Editing a minibinder against a Planctomycetota tetratricopeptide repeat protein

The target is a tetratricopeptide repeat protein from Planctomycetota.

Target sequence: MKEATVNILKTLNKYKVYIGIGVGVAIAAGGGTAFFTTEKARKTEVAWQNLWKINNDLAMTVQQGKDEKDKTAALSTAADAYKYMKDTIPSSSAAPWVVFELGNIYYRLKNYDDAIRMYNDFLEKYSSHSLAPIVKQSLGYAYEEKGLFQEAVKQFEDIVVAGNNFLVAQGSWDAGRCYEKLGQTTDAIRSYTKALELSPNSNWATMAQYRLSVIR

Starting binder: MDDSDDDEDIDLEELMEELSEAAETYGGNPKQLLKFMAKEPSKDGSPKDYYIREVLVQRIDFARGRRER

Computed backbone of the complex, before any changes:
């Protein structure tokens, strides 16, 4: 009886050790998972805070700027901040927005080569992102500023084919303008007519009607 | 699921449509348009929500300038 009791207690003590180890491992695994999840969410929130701050500071500095030198300096400062973010948060949900904003800054600096590079990088990495139609529009405008009207019209036509109702009428208007620059009057008429059909009460419809009255 | 990248339920396509319609109607300053559309910005506001709205309004204003070129 006493010897059997001692053996039972020894067995229970060994069993307690295995239970303690198992509980400790489960707690450590659960704590590790919670830490990584919380740290990921924190880094994402900080990234959005940084995007907001950079955009707001740029807008305020440009509003308060007195000449082109001040505005160029503000844009260059914002570009440096976005480049730093691009290099430090590649896996964040904010990363597509950083690439887009950097492209927009290069465009505003009239550095259209670097703007095109950023917009193409966006479209390669984030082709299904909700910003993609807006990025294609921006890319088309950058090509247009370089006089690359065939490349521009390809982007505007891609917007129209995708069927995004918000951008489709403007995309048709933008394509028409580029077709005129190319001397492709039949294609310009088709594109302007499409802008009218898609959004007949819009400002794009008014502009398309005027162009049609000139080039028909 | 729409293409939201985190726990916030932001429909960018719907938001763009709302902002574009408001811009057509009011034609106001982008910051005034944001204040009008944000009937109750979570008081302190999510930085993500404020940032997205402001950037989209800026793109709408930028694209409106292209209409006359």

Nothing here has been measured: the structures and the binding outcomes are all computed predictions.

1. The first mutant is R59E, with the starting design as the reference. R59, on binder helix 4, lies against target F100 and I134 and hydrogen-bonds to N104 and S138. The edit is predicted to leave the binder far less able to bind, and it is dropped. No reliable bound structure emerges. Glutamate may fail to replace those contacts while bringing a negative charge near target E101.

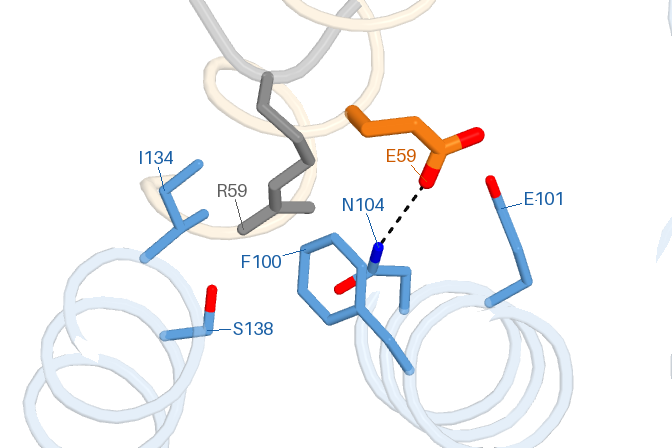
R59E beside target F100, E101, N104, I134 and S138, with the old side chain gray, the new one orange and target residues blue. Dashes in these pictures mark polar contacts in a single prediction; the text follows the consensus of the predictions, so the two can differ.

2. R66G removes a helix 4 side chain that hydrogen-bonds to target Y107, rests on Y141 and forms salt bridges with E144 and E145, close to the like-charged R177. In this binder, R66G sharply reduces predicted binding, so the reference stands. The binder cannot be placed with confidence. Glycine both strips the side chain and tends to loosen a helix, so this need not mean arginine itself is required.

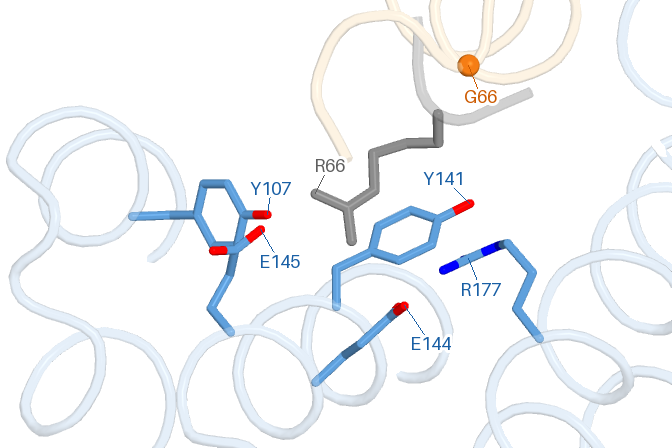
R66G with target Y107, Y141, E144, E145 and R177.

3. K48I/R69E changes binder K48, which leans on target W48 from helix 4, and the terminal R69, which pairs with target E145. This is computed to be a much worse binder, and neither edit is kept. There is no dependable complex to inspect. Repulsion between the new glutamate and target E145 is plausible, but the two edits cannot be separated.

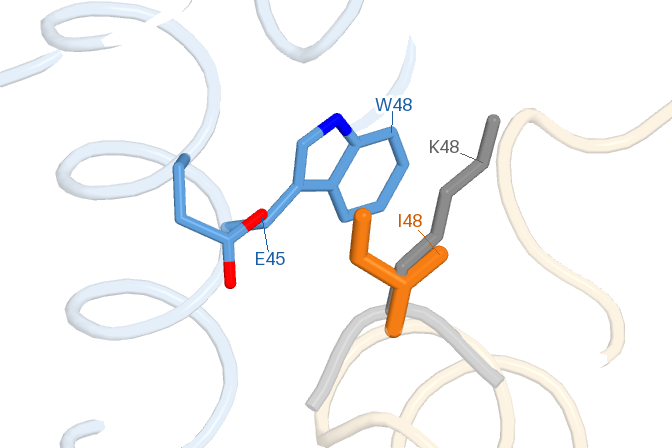
The K48I edit near target E45 and W48.

4. E24V/Y51F alters binder E24 on helix 2, which hydrogen-bonds to target N203, and binder Y51 on helix 4, which nestles among target W48, L51, W52, N55 and W97 and hydrogen-bonds to E101. With these edits, the modelled interaction is essentially undisturbed, and the reference stays. V24 has no lasting partner, while F51 keeps the ring's packing. Other binder contacts shift, including loss of the R69 salt bridge. Neither removed hydrogen bond seems essential.

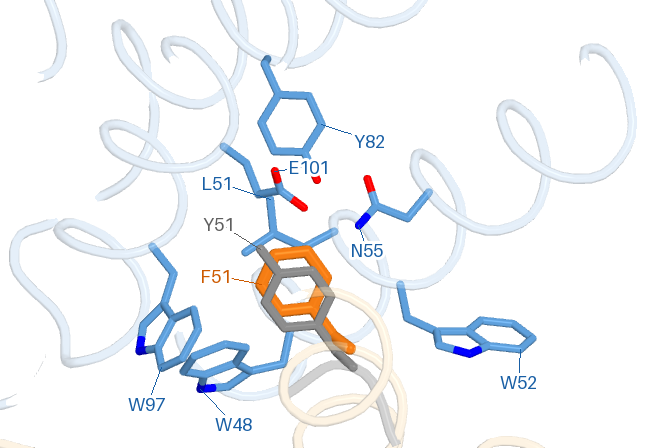
The Y51F edit among target W48, L51, W52, N55, W97 and E101.

5. E24D/R59H shortens the acid that reaches target N203 and replaces the arginine lying by target F100, N104, I134 and S138. For this pair, the predicted binding verdict is favorable, and the mutant becomes the reference. D24 makes no consistent contact, while H59 stays on target I134 and hydrogen-bonds to Q137 and S138. Binder Y51 switches its hydrogen bond from target E101 to Y82. A compact, largely neutral ring may suit the partly polar site around H59, though neither edit is tested alone.

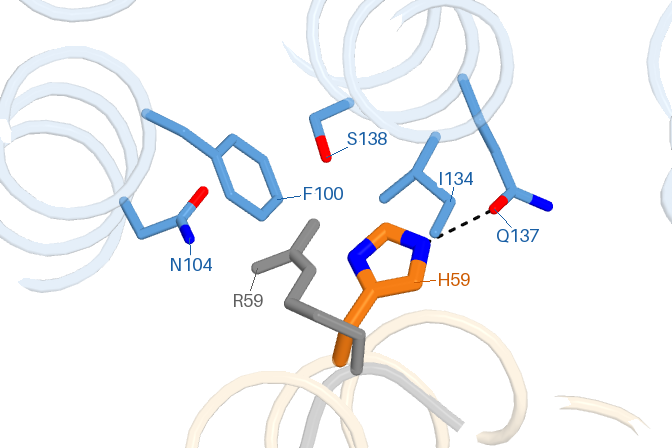
The R59H edit with target F100, N104, I134, Q137 and S138.

6. K48Q takes the charge off the binder lysine that lies against target W48. The variant is expected to bind about as well as the reference and is not carried forward. Glutamine still meets W48, which suggests that this contact depends more on the side chain's methylene groups than on its charge.

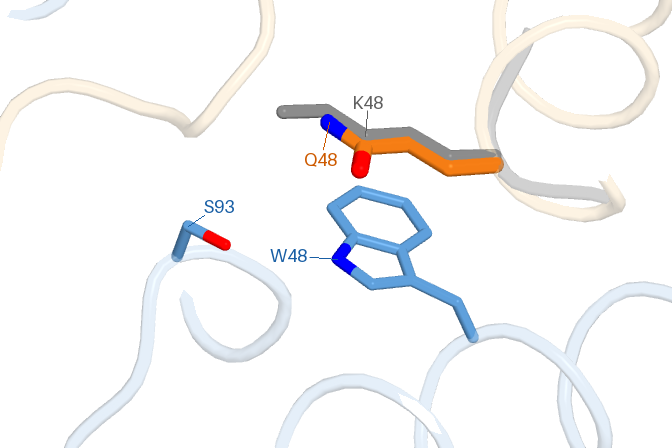
K48Q beside target W48 and S93.

7. Y51F now comes alone, removing the hydroxyl that bonds to target Y82 from a ring surrounded by target W48, L51, W52, N55 and W97. In this binder, Y51F does not appreciably alter predicted binding, so tyrosine stays. Phenylalanine keeps the same packing partners, implying that the ring matters more than the hydroxyl.

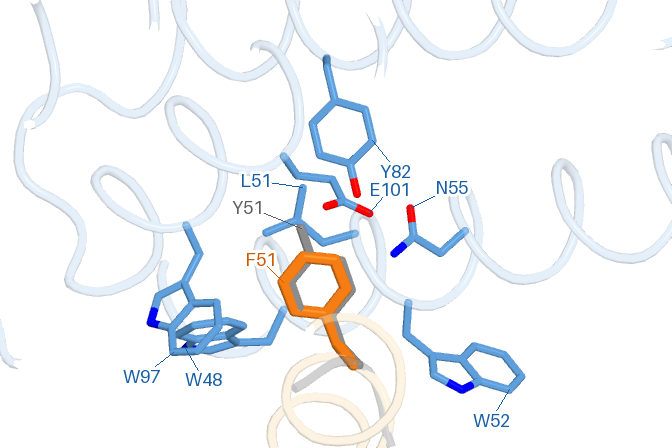
Y51F among target W48, L51, W52, N55, Y82 and W97.

8. E13H replaces a helix 2 glutamate that touches target F166 in the reference. By prediction, it is probably a neutral change, and it is not retained. Histidine keeps that contact and adds a hydrogen bond to target N164. The new bond may only repay the cost of taking both groups away from water.

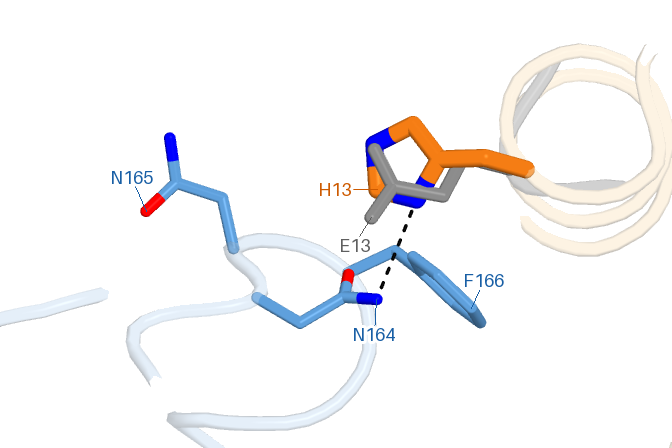
E13H next to target N164, N165 and F166.

9. I52E/R66K puts an acid where binder I52 meets target W48 and W97, and a lysine where binder R66 meets target Y141, E144 and E145. After these edits, the computed strength of the interaction is about the same, and the reference is unchanged. However, the binder sits differently: E52 only grazes target I134, Q137 and Q170, and K66 has no stable partner. The result therefore does not show that the tryptophan patch accepts a charge.

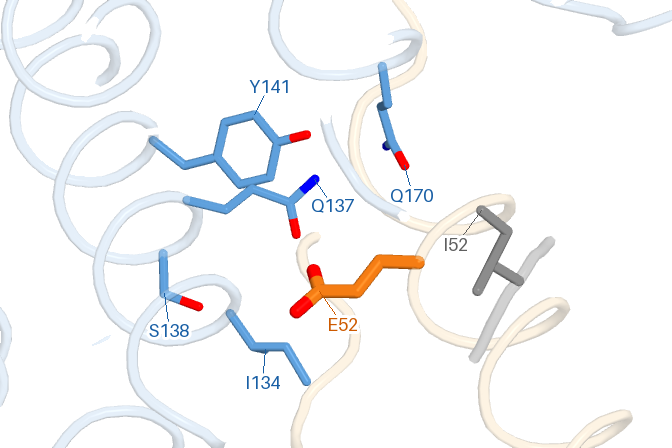
The I52E edit, with the old binder overlaid on the new pose, near target I134, Q137 and Q170.

10. E13N/R66A changes the binder glutamate beside target F166 and trims the arginine that touches target Y141 and pairs with E144 and E145. Here the predicted verdict is neutral, and neither edit is adopted. N13 still touches F166, and A66 still touches Y141. The salt bridges appear dispensable in this background, so the earlier glycine result may reflect a weakened helix or lost contact with Y141.

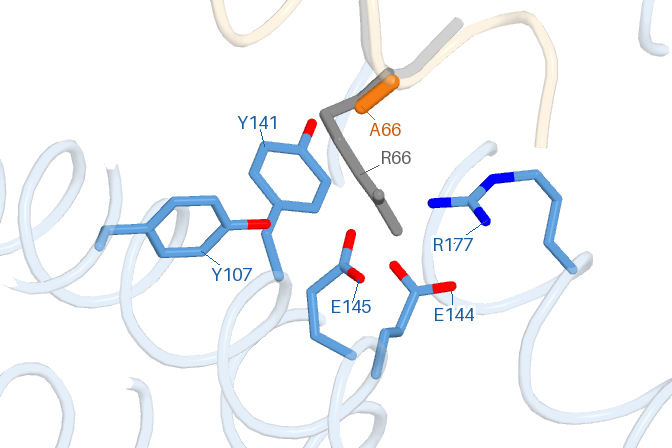
The R66A edit with target Y107, Y141, E144, E145 and R177.

11. P47V/I52L edits the early part of helix 4, where binder P47 touches target Q49 and binder I52 touches target W48 and W97. The variant is predicted to be less able to bind and is set aside. V47 adds a contact with target W52, and L52 keeps isoleucine's partners, but binder Y51 loses target Y82 and binder V55 loses target F100. The new shapes may seat the helix less well, and either edit could be responsible.

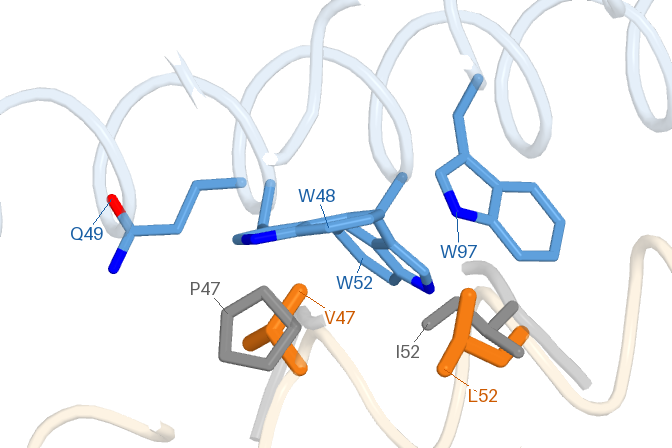
P47V/I52L against target W48, Q49, W52 and W97.

12. K48R puts a larger positive group on the binder residue that rests against target W48. In this binder, the edit makes little difference to modelled binding, so lysine remains. Arginine lies on the same tryptophan, as glutamine does, consistent with a site that accepts various long, flexible side chains.

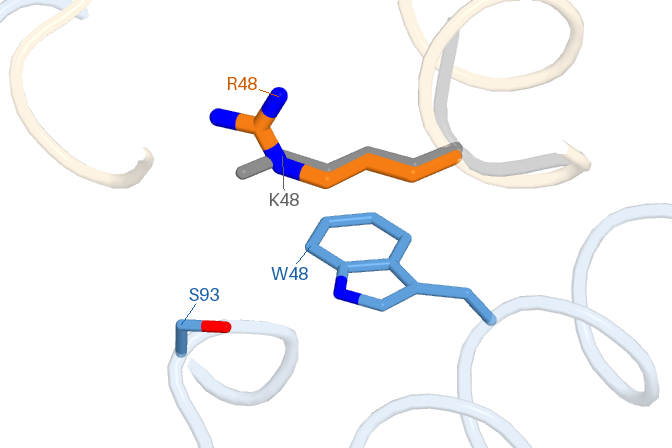
K48R beside target W48 and S93.

13. D6M swaps a helix 1 aspartate, which only brushes target S93, for a hydrophobic residue. The prediction marks this as a likely neutral change, and it is not kept. Methionine also just skims S93, so it presumably buries too little surface to matter.

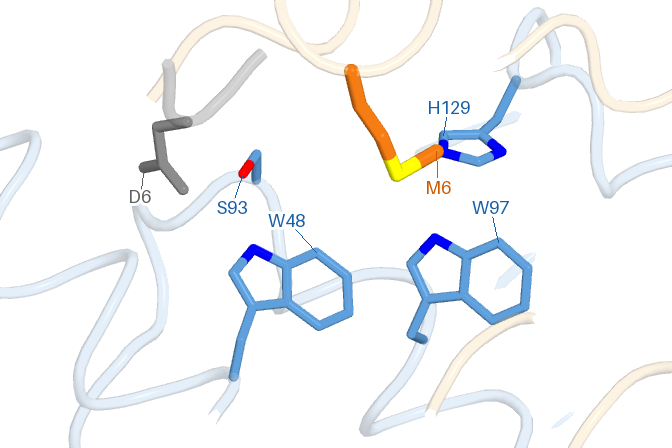
D6M, with the old binder overlaid on the new pose, near target W48, S93, W97 and H129.

14. R67S shrinks an arginine near the end of helix 4 that lies across target N203, W204 and M207. Due to R67S, the predicted interaction is reinforced, and this mutant becomes the reference. Serine sits against target Q170 and hydrogen-bonds to D174 and W204, with backbone hydrogen bonds to W173 and R177. Binder R64 also comes to rest on target W204. The small side chain probably lets the helix end settle closer to these polar groups.

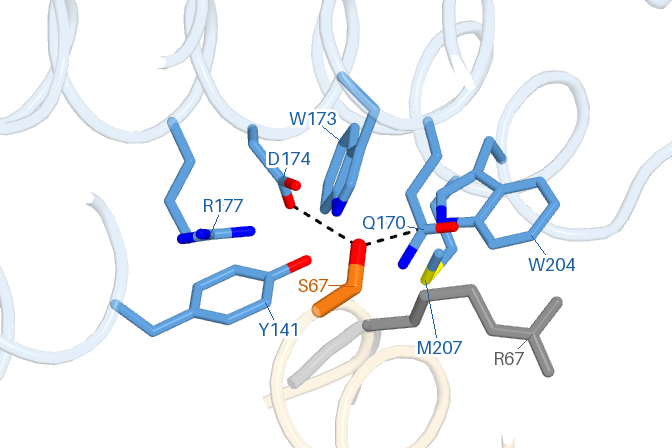
R67S among target Q170, W173, D174, R177, W204 and M207.

15. A63I adds bulk at a helix 4 alanine that makes backbone hydrogen bonds with target Y141 and Q170. Looking at A63I, the computed verdict is unfavorable, and alanine stays. Isoleucine presses on target Q137 and Y141, but the backbone bonds vanish, and binder H59 loses its contacts with target F100 and S138. The larger side chain probably props the helix away from the surface.

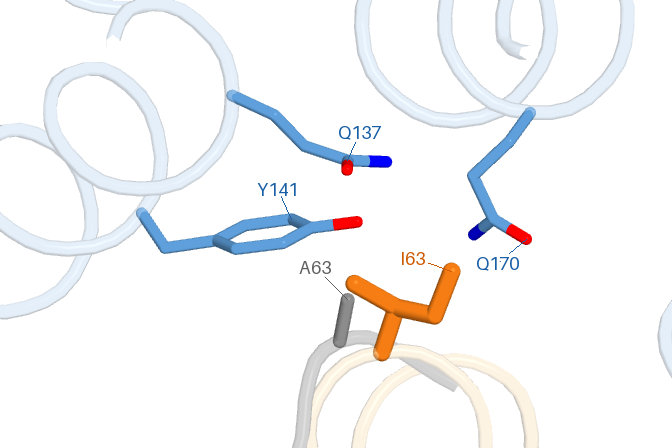
A63I with target Q137, Y141 and Q170.

16. Y51N puts a small amide in place of the binder ring held among target W48, L51, W52, N55, Y82 and W97. This variant is expected to bind less well and is discarded. Asparagine still touches target W48, L51 and W52 and hydrogen-bonds to N55, but no longer reaches Y82 or W97. Since phenylalanine is tolerated, the likely cost is lost aromatic bulk.

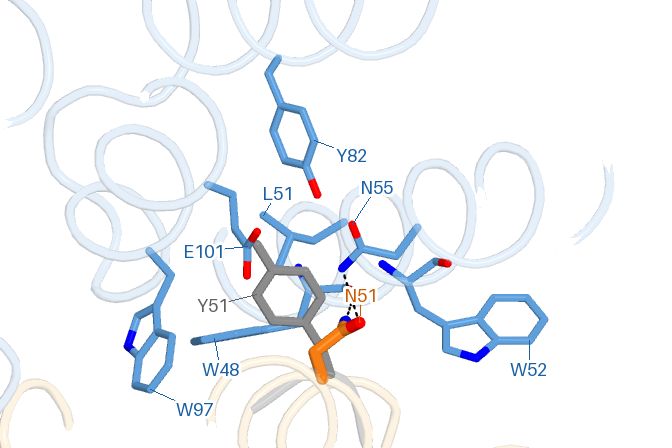
Y51N among target W48, L51, W52, N55, Y82 and W97.

17. Q58R replaces a helix 4 glutamine in only glancing contact with target E101 and R108. In this binder, Q58R leaves predicted binding about where it is, and glutamine is retained. Arginine hydrogen-bonds to target N55 and forms a salt bridge with E101, but also approaches the positive R108. Attraction and repulsion may roughly cancel.

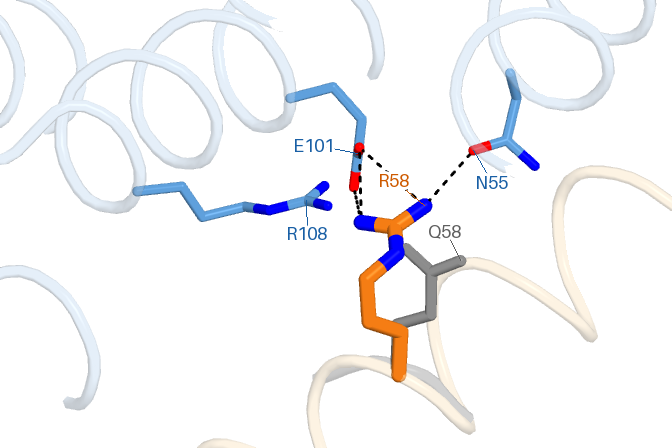
Q58R near target N55, E101 and R108.

18. R66V replaces the binder arginine that hydrogen-bonds to target Y107, lies on Y141 and pairs with E144 and E145, next to R177. This is predicted to be a better binder, and it becomes the reference. Valine touches only Y141. On binder helix 2, L19 and A23 gain contact with target F166, and S20 with target N165, although binder P47 and Y51 lose target W52 and Y82, respectively. Valine may relieve repulsion from R177 while offering Y141 more nonpolar surface than alanine or glycine can.

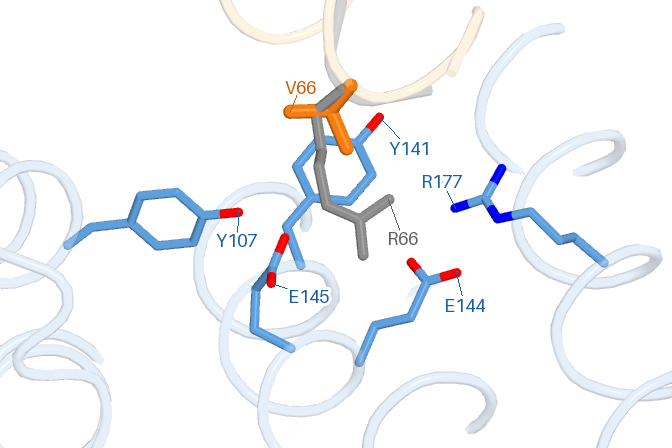
R66V with target Y107, Y141, E144, E145 and R177.

The best design overall carries E24D/R59H/R66V/R67S. It is predicted to bind far better than the start, with a confidently modelled interface.

Final binder: MDDSDDDEDIDLEELMEELSEAADTYGGNPKQLLKFMAKEPSKDGSPKDYYIREVLVQHIDFARGVSER

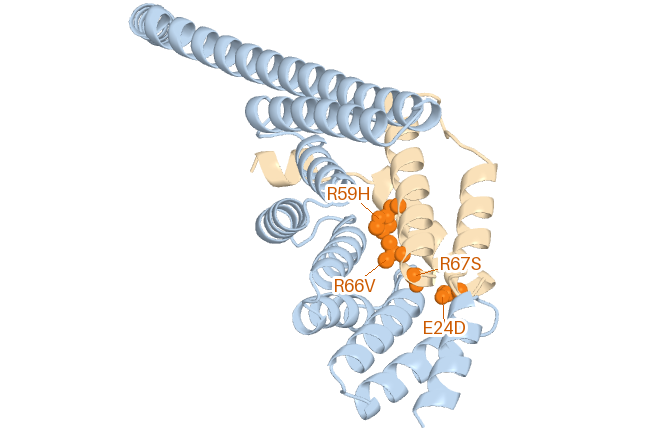
The final complex, with the target pale blue, the binder pale orange and the side chains of E24D/R59H/R66V/R67S as orange spheres.

For this target, the predictions favor an interface carried by binder helix 4. Position 51 needs an aromatic ring, tyrosine or phenylalanine, among target W48, W52 and W97, supported by the nonpolar binder residues I52 and V55. Histidine at 59 suits target I134 and Q137, though its gain comes together with E24D. Toward the helix end, smaller side chains are favored: alanine at 63, valine at 66 against target Y141, and serine at 67 by target Q170, W173 and D174. In the final model, binder F62 covers target Y107 and Y141, and binder R69 pairs with target E144 and E145. Helix 2 adds hydrophobic support, with L12 on target W97 and M16, L19 and A23 around target F166.

The predictions argue against glutamate at binder position 59, glycine at 66, a bulky residue at 63 and a small polar one at 51, as well as the pairs K48I/R69E and P47V/I52L. The edits tried at 6, 13 and 58 make little difference, even when they add a hydrogen bond or salt bridge. Close fit along helix 4 appears to count for more than extra charge pairs.